# Shaping a minibinder against a Peronosporaceae protein-tyrosine-phosphatase

Target sequence, possibly one domain of the full protein: MSFMPHVNDLVSRGVRAVVNMCDEYAGPEKQYKRQHIQQLRLPTVDHAEPSLSALEAAVSFIRAQKQRGVRTYVHCKAGSGRSAAVALCWLVAHRGMTPQEAQTYLNEKRQVRPSLYLQPNVRAFCNKISGE

Starting minibinder, 93 residues: MKPEYDELQDAFIEGIKNKNFERLLEVVRRYAELDDKDDIFFSGGGLDERLIRRGLITKEEADELHRVFHRYMESEDKEEFERLLEEFLRRLR

The predicted pose of the binder on its target:
Amino acid sequence: MSFMPHVNDLVSRGVRAVVNMCDEYAGPEKQYKRQHIQQLRLPTVDHAEPSLSALEAAVSFIRAQKQRGVRTYVHCKAGSGRSAAVALCWLVAHRGMTPQEAQTYLNEKRQVRPSLYLQPNVRAFCNKISGE
Amino acid sequence: MKPEYDELQDAFIEGIKNKNFERLLEVVRRYAELDDKDDIFFSGGGLDERLIRRGLITKEEADELHRVFHRYMESEDKEEFERLLEEFLRRLR
Repeated sequence: MSFMPHVNDLVSRGVRAVVNMCDEYAGPEKQYKRQHIQQLRLPTVDHAEPSLSALEAAVSFIRAQKQRGVRTYVHCKAGSGRSAAVALCWLVAHRGMTPQEAQTYLNEKRQVRPSLYLQPNVRAFCNKISGE
Repeated sequence: MKPEYDELQDAFIEGIKNKNFERLLEVVRRYAELDDKDDIFFSGGGLDERLIRRGLITKEEADELHRVFHRYMESEDKEEFERLLEEFLRRLR
């Protein structure tokens, strides 16, 4: 479980974009619309790894928002799996970290699964970025 | 260095264990203040897994707690969230 911030807290932090990995929860869509927050829904079954296409879509979306000066909130239900895989892929793609460096970075900041970088789709994403 | 997130997670677990509603509210307020200013805002997780592993809540109770936080995120009424969280805590054994 992750603590989900109130929509007003997201706005105060400069968050105008959301990646929602839940298949079980659509998010506060009325509040997002009212606050001009763009949500990308990438439904992934709870406890399943995200698909390669979902990881690619999430990272592409985050990059587009960053180019507009917008921070993106990335979440799922538990917070340690689906959204953490997206966060790992973002660090590899955007900060040039190795998958292992990104895993260590996330573990130091948050409670996440320790072997995200070994998930088949995460590996596939990271290999495409490195051209390996 | 132990991340601030881990310290707040420990405090939440303590609050659940001791049925300390004010402690839970304090933790929620402090979570709302966390911001490492990274490019993405990502809160992480594992709290319900820790609570279940310690035998403090069931999987069904964890699902209920998630619904309470969904209402928090959606609610324009802060008192509704606090009431729902207090009721959740009171129903625990």

The site on this protein-tyrosine-phosphatase has a largely nonpolar center edged by basic residues, including target Arg13, Arg71, Lys77 and Arg110. A binder loop carrying Ile40, Phe41 and Phe42 lies across that center and pairs its backbone with a target strand at Thr72 and Val74. The binder's helices gather around target Met1 and Phe3, and helix 4 extends toward target Tyr25, Pro28 and Tyr32.

All structures and outcomes here are computed predictions, not measurements, and real binding may differ. Each mutant is built on the best design so far and compared with it, and every swap names a binder position.

## The central loop and its flanking helices

The first mutant is Gly15→Ala + Phe42→Asp + His66→Phe. Gly15 has no steady target partner, Phe42 nestles among target Ser83, Ala84, Ala87, Leu106, Arg110 and Val112, and His66 touches target Met1 and Lys77. By the score, the mutant is far inferior. It cannot be placed reliably on the target. Putting a charge in a mostly nonpolar pocket is a plausible cause, though the swaps are not separated.

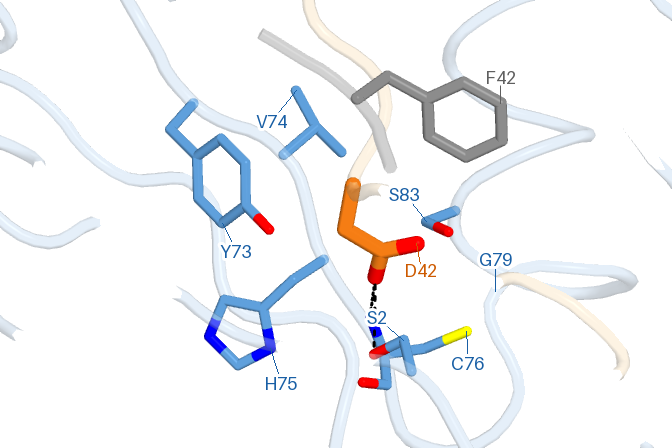
Phe42→Asp, with the old side chain in gray, the new one in orange, and target residues including Val74, Gly79 and Ser83 in blue. Dashes in these pictures mark polar contacts in a single prediction; some don't hold up in repeat predictions, and the text doesn't count them.

In Ile40→Phe + Phe42→Val + Leu65→Gln, Ile40 starts against target Ile62, Val74, Ala87 and Trp90, Phe42 in its pocket, and Leu65 beside target Met1. This combination is far inferior to the start. Phe40 reaches target Thr72 but loses Ile62 and Val74, Val42 keeps only target Ser83 and a backbone hydrogen bond to Arg110, and Gln65 shifts to target Phe3. The loop probably fits less closely, with too much bulk at one position and too little at the other.

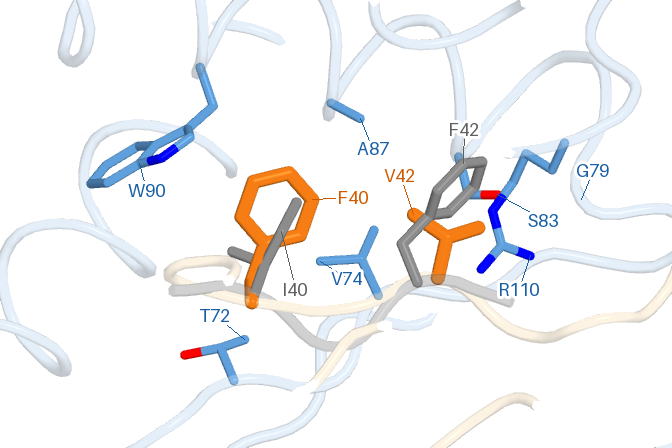
Phe42→Val and Ile40→Phe among target Thr72, Ser83, Ala87 and Trp90.

Ala32→Thr + Asp63→Ser alters a helix 2 residue whose backbone bonds to target Arg13 and a helix 4 residue that forms a salt bridge with target Lys77. The result is inferior by the score. Thr32 preserves the backbone bond, while Ser63 only grazes the lysine, so the lost charge pair is the likelier cost.

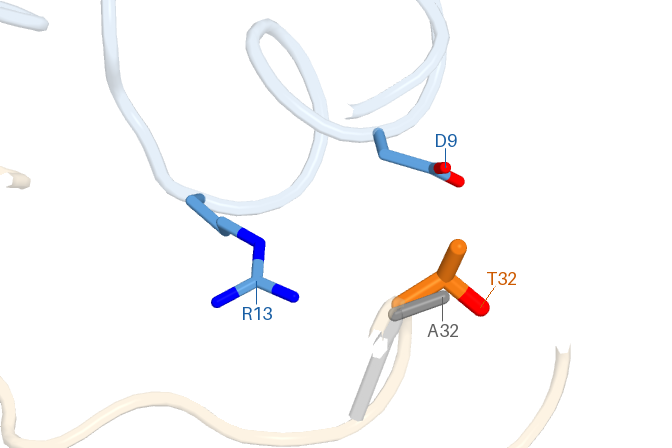
Ala32→Thr beside target Asp9 and Arg13.

Next comes Phe12→Glu + Leu47→Asp + His70→Val. Phe12 and Leu47 both lie against target Phe3, Leu47 also meets target Met1, and His70 rests on target Tyr25. The mutant proves far inferior, and no dependable bound arrangement emerges. Acidic side chains would be expected to spoil the oily cradle around the target's N-terminus.

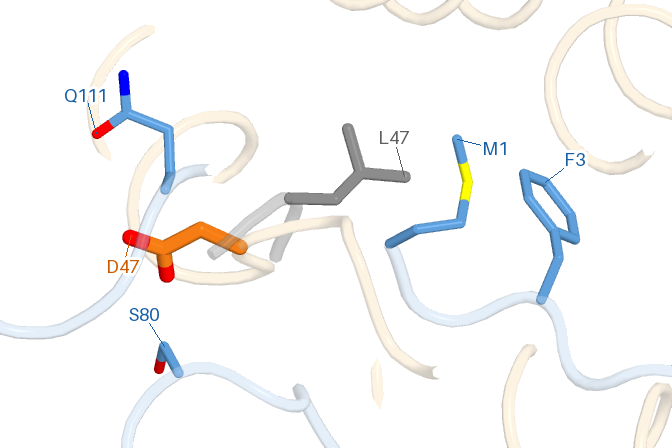
Leu47→Asp with target Met1, Phe3, Ser80 and Gln111.

## Helix 4 and the strand pairing

Asp6→Gln + His70→Val + Met73→Tyr spans helices 1 and 4. Asp6 brushes target Gln111, His70 meets target Tyr25, and Met73 sits among target Met4, Pro28, Tyr32 and Tyr73. This mutant is superior by the score and becomes the best design so far. Binder Tyr73 keeps the methionine's partners, adds contact and a backbone hydrogen bond with target Val7, and hydrogen-bonds to target Tyr32. Val70 still touches target Tyr25, and Gln6 has no steady partner. The tyrosine, offering both a broad ring and a hydroxyl, seems the main contributor, but it is not tested alone.

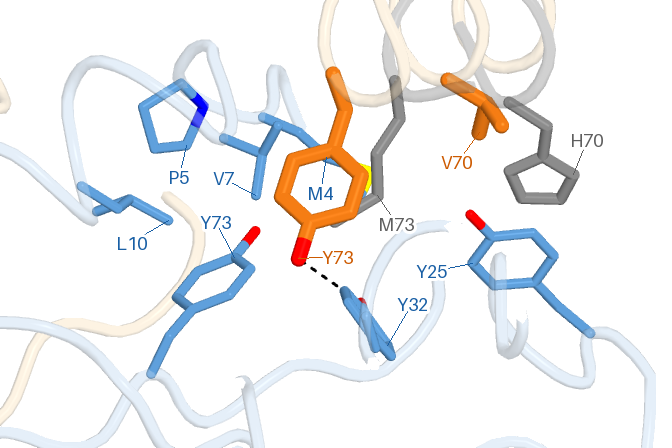
Met73→Tyr and His70→Val near target Met4, Val7, Tyr25 and Tyr32.

With Asp39→Gly + Phe41→Tyr + Tyr73→Met, the new tyrosine changes along with the loop. Asp39 contacts target Trp90 and His94, while Phe41 lies against target Leu10, Arg13, Val15, Arg71 and Tyr73. The score marks this design as far inferior. Gly39 loses the hydrogen bond to target His94, Tyr41 keeps the strand pairing but leaves target Leu10 and Val15, and Met73 lacks the bonds to target Val7 and Tyr32. Any of these losses could matter.

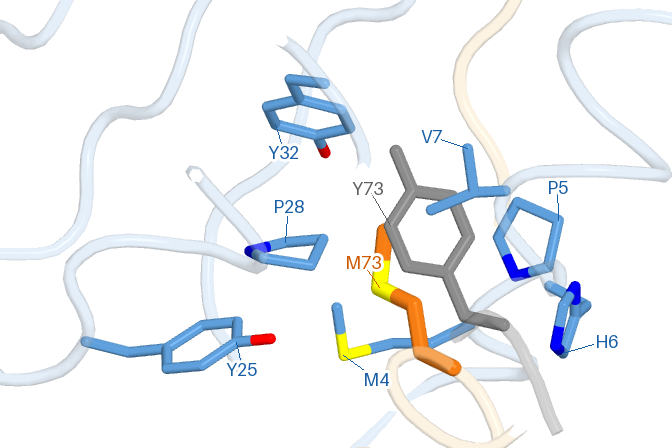
Tyr73→Met amid target Met4, Val7, Pro28 and Tyr32.

Val27→Arg + Ile40→Leu + Leu65→Val replaces residues that respectively skim target Phe3, lean on target Ala87 and Trp90, and touch target Met1. It comes out far inferior. The complex is too uncertain for its contacts to explain why. Arginine might disturb the nonpolar cluster near target Phe3, or leucine's different branching might fit the loop's pocket poorly.

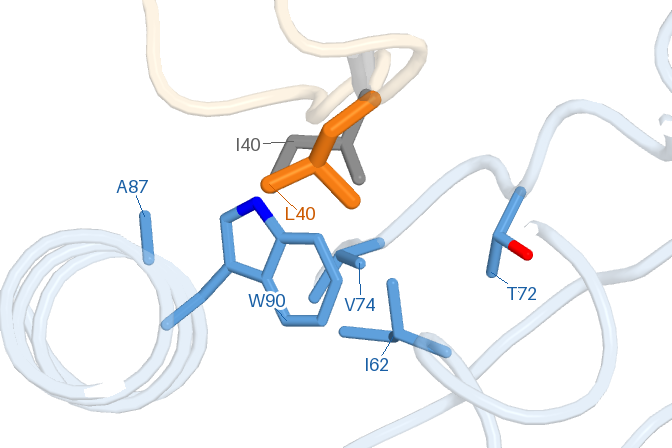
Ile40→Leu with target Ile62, Val74, Ala87 and Trp90.

In Glu33→Ser + Phe41→Gly, the glutamate hardly reaches target Arg13, whereas the phenylalanine covers the patch around target Leu10 and Tyr73. The pair is inferior to the best design so far. Ser33 remains peripheral, and Gly41 retains the backbone bonds to target Thr72 and Val74 but none of the ring's contacts. This suggests that the side chain adds something beyond the strand pairing.

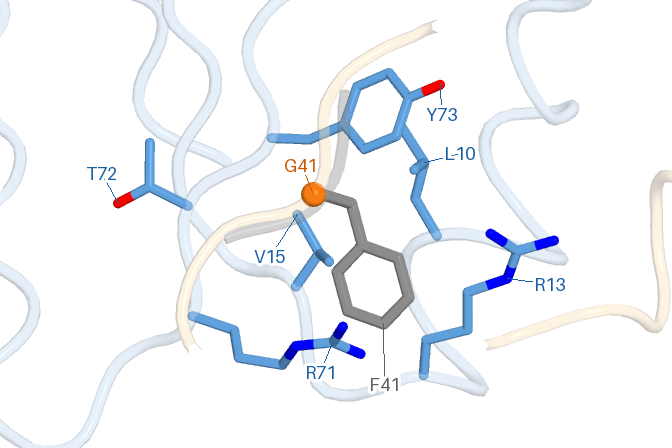
Phe41→Gly facing target Leu10, Arg13, Val15 and Tyr73.

Gln9→Met + His66→Phe changes a glutamine at the fringe of target Lys109, Arg110 and Gln111, and a histidine against target Lys77. By the score it is superior, and both swaps are carried forward. Met9 makes no steady contact, while Phe66 touches target Tyr25 as well as Lys77. A nonpolar ring may suit the space between that aromatic side chain and the lysine's hydrocarbon stem, although a contribution from Met9 is not excluded.

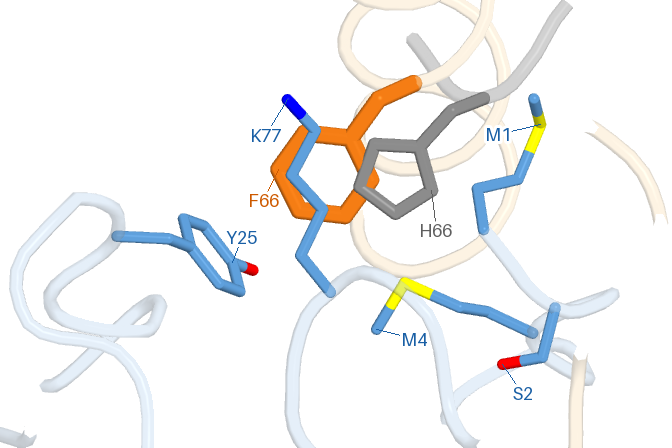
His66→Phe near target Met1, Tyr25 and Lys77.

The mutant Glu33→Ser + Phe42→Ala + Tyr73→Asn involves the marginal contact with target Arg13, the pocket by target Leu106 and Val112, and the patch around target Val7 and Tyr32. It is far inferior. Ser33 has no steady partner, Ala42 touches target Tyr73 instead of the pocket, and Asn73 only skims its surroundings. Removing large rings from separate parts of the interface probably leaves both underfilled.

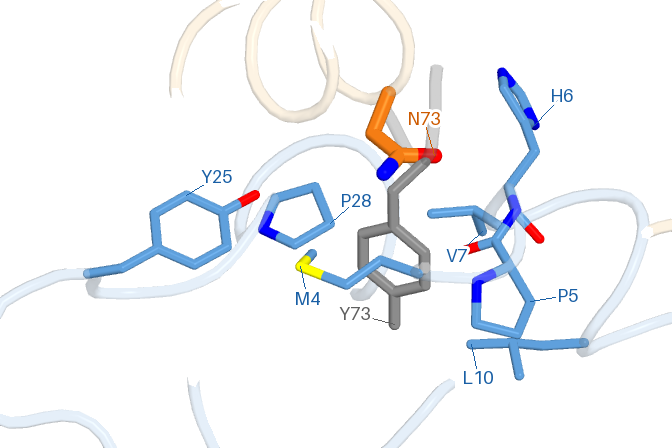
Tyr73→Asn among target Met4, Val7, Leu10 and Pro28.

Val70→His + Tyr73→Met restores starting residues in helix 4, where Val70 meets target Tyr25 and binder Tyr73 bonds to target Val7 and Tyr32. The reversal is far inferior by the score. His70 still touches target Tyr25, but Met73 loses those hydrogen bonds and the contacts with target Leu10 and Tyr73. Since position 70 keeps its partner, the evidence leans toward the tyrosine as the more important residue.

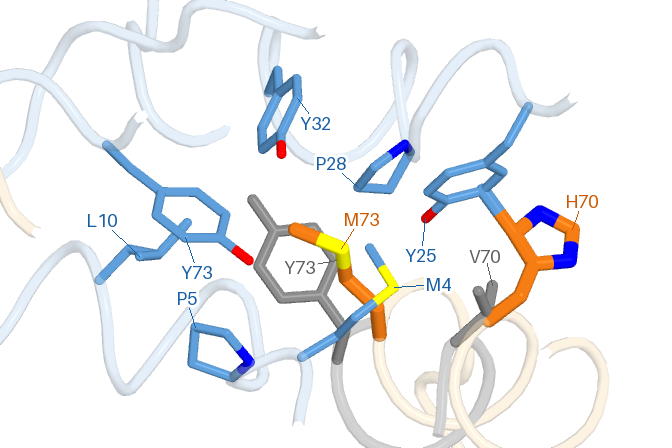
Tyr73→Met and Val70→His with target Leu10, Tyr25, Pro28 and Tyr32.

## The basic rim and the loop pockets

Met1→Tyr + Glu33→Leu acts at the edges. Binder Met1 has a backbone bond to target Asn107 and touches target Arg110 and Gln111, while Glu33 grazes target Arg13. The outcome is a far inferior design. Tyr1 lies against target Lys109 and Arg110 without that bond, and Leu33 stays marginal. Elsewhere, binder Asp36 loses its salt bridge to target Lys109 and binder Tyr73 its backbone bond to target Val7. The local changes hardly explain so large a drop, so a wider shift may be involved.

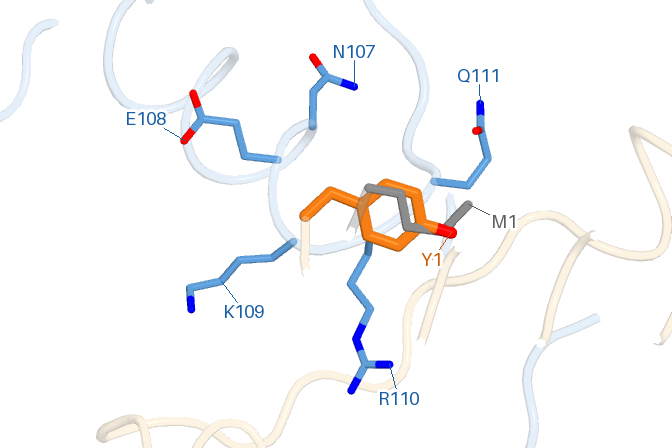
Binder Met1→Tyr beside target Asn107, Lys109, Arg110 and Gln111.

In Phe12→Leu + Phe42→Tyr, one ring starts against target Phe3 and the other in the central pocket. The score places the mutant far below the best design so far. Leu12 maintains its contact. Tyr42 hydrogen-bonds to the backbone of target Gly79 and Ala84 but loses target Ala87, Leu106 and Val112. Accommodating the hydroxyl apparently draws the ring off the nonpolar wall, though the smaller residue at position 12 may also cost something.

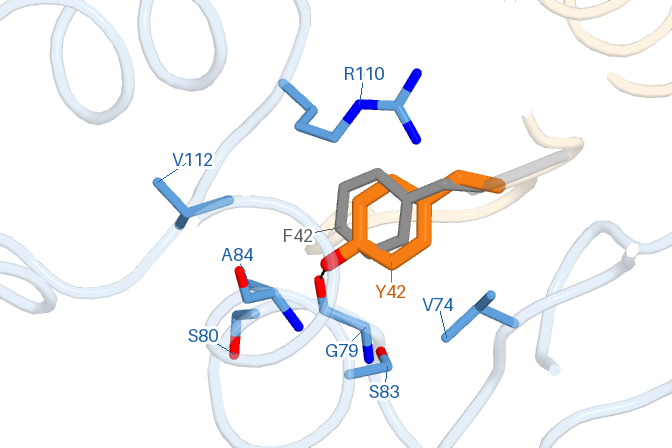
Phe42→Tyr among target Gly79, Ser83, Ala84, Arg110 and Val112.

Phe41→Tyr + Asp63→Trp + Tyr73→Ile follows. Phe41 now touches target Pro5, Leu10 and Tyr73, Asp63 pairs with target Lys77, and binder Tyr73 fills the patch by target Val7 and Tyr32. This set is inferior by the score. Tyr41 adds a hydrogen bond to target Arg13, Trp63 lies against target Glu24 and Lys77 without a salt bridge, and Ile73 retains only target Met4 and Pro28. The losses along helix 4 plausibly outweigh any gain in the loop.

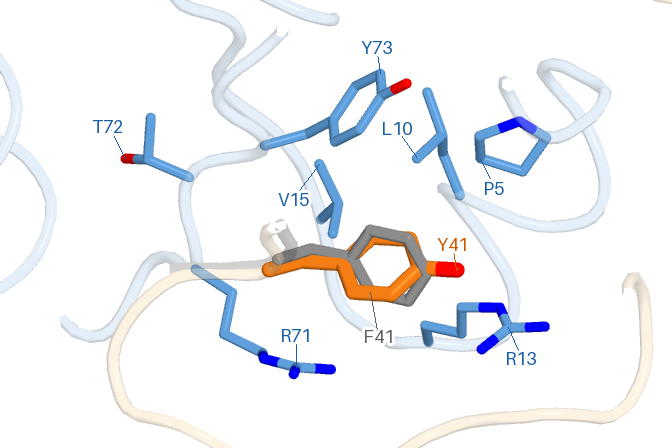
Phe41→Tyr near target Pro5, Leu10, Arg13 and Tyr73.

Phe41→Leu + Gly46→Ser + Tyr72→Phe changes the same loop ring, a glycine whose backbone bonds to target Ala78, and a tyrosine against target Pro5 and His6. An inferior design results. Leu41 keeps the strand pairing but loses target Pro5 and Leu10, Ser46 loses the backbone bond, and Phe72 keeps its predecessor's partners. Leucine's shorter reach or the loss of glycine's flexibility could be responsible.

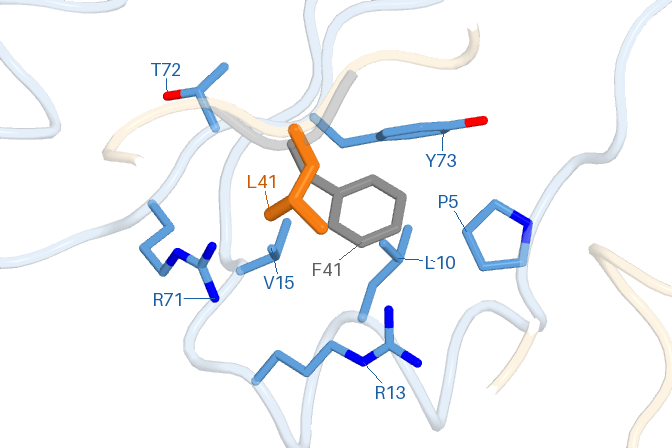
Phe41→Leu with target Pro5, Leu10, Arg71 and Tyr73.

## Around the target's N-terminal segment

In Ala32→Gln + Glu33→Leu + Tyr72→Ser, Ala32 begins with a backbone bond to target Arg13, Glu33 just brushes that arginine, and Tyr72 rests on target Pro5 and His6. The mutant is superior by the score, and all its swaps are kept. Gln32 retains the bond and reaches target Met4 and Pro5, and both Gln32 and Ser72 hydrogen-bond to the backbone of target Met4. Leu33 remains peripheral. The polar side chains may help secure this stretch of exposed backbone, though their individual effects are unknown.

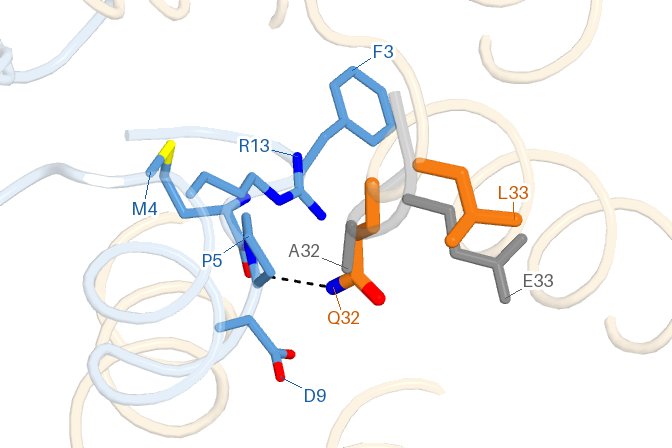
Ala32→Gln and Glu33→Leu beside target Met4, Pro5 and Arg13.

Phe42→Gln + Ser72→Arg + Tyr73→Met replaces the ring in the central pocket, the serine bonded to target Met4, and the tyrosine bonded to target Val7 and Tyr32. It is far inferior by the score, with no trustworthy placement on the target. A polar amide in the pocket and the removal of helix 4's hydrogen-bonding side chains are both reasonable suspects.

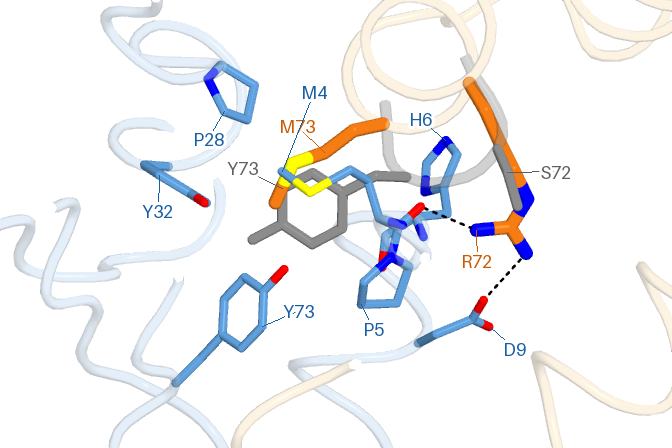
Tyr73→Met and Ser72→Arg near target Met4, Pro5, His6 and Tyr32.

## What the target wants from a binder

The overall best design carries Asp6→Gln + Gln9→Met + Ala32→Gln + Glu33→Leu + His66→Phe + His70→Val + Tyr72→Ser + Met73→Tyr. It is far superior to the start by the score, and its interface is predicted with confidence.

Final sequence: MKPEYQELMDAFIEGIKNKNFERLLEVVRRYQLLDDKDDIFFSGGGLDERLIRRGLITKEEADELFRVFVRSYESEDKEEFERLLEEFLRRLR

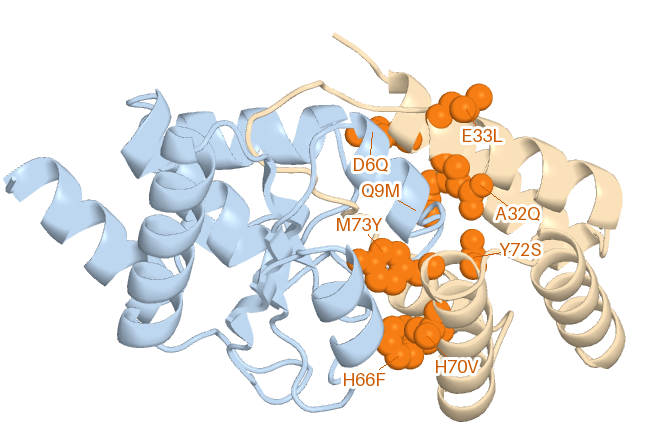
The whole final complex, with the target in pale blue, the binder in pale orange, and side chains that differ from the start as orange spheres.

The predictions favor a hydrophobic binder loop of Ile40, Phe41 and Phe42, paired through its backbone with the target strand. Position 42 appears especially demanding: every mutant with a charged, polar or smaller residue there, or even tyrosine, is far inferior, although each carries other swaps too. Phenylalanine is also preferred at 41, where replacements keep the strand pairing but appear only in inferior mutants.

On binder helix 4, the predictions favor Tyr73, which combines broad contact with hydrogen bonds to target Val7 and Tyr32. The best design supports it with nonpolar Phe66 and Val70 against target Tyr25, and acidic Asp63 opposite target Lys77. The target's N-terminus seems best served by nonpolar binder residues such as Phe12 and Leu47 around its Phe3, and by polar Gln32 and Ser72 along its backbone.

The computed outcomes argue against placing charges in these nonpolar regions, shrinking the aromatic anchors at binder positions 41, 42 and 73, or giving up salt bridges to the basic rim. Because the swaps come in groups, these preferences are best supported where several mutants agree, as at positions 42 and 73.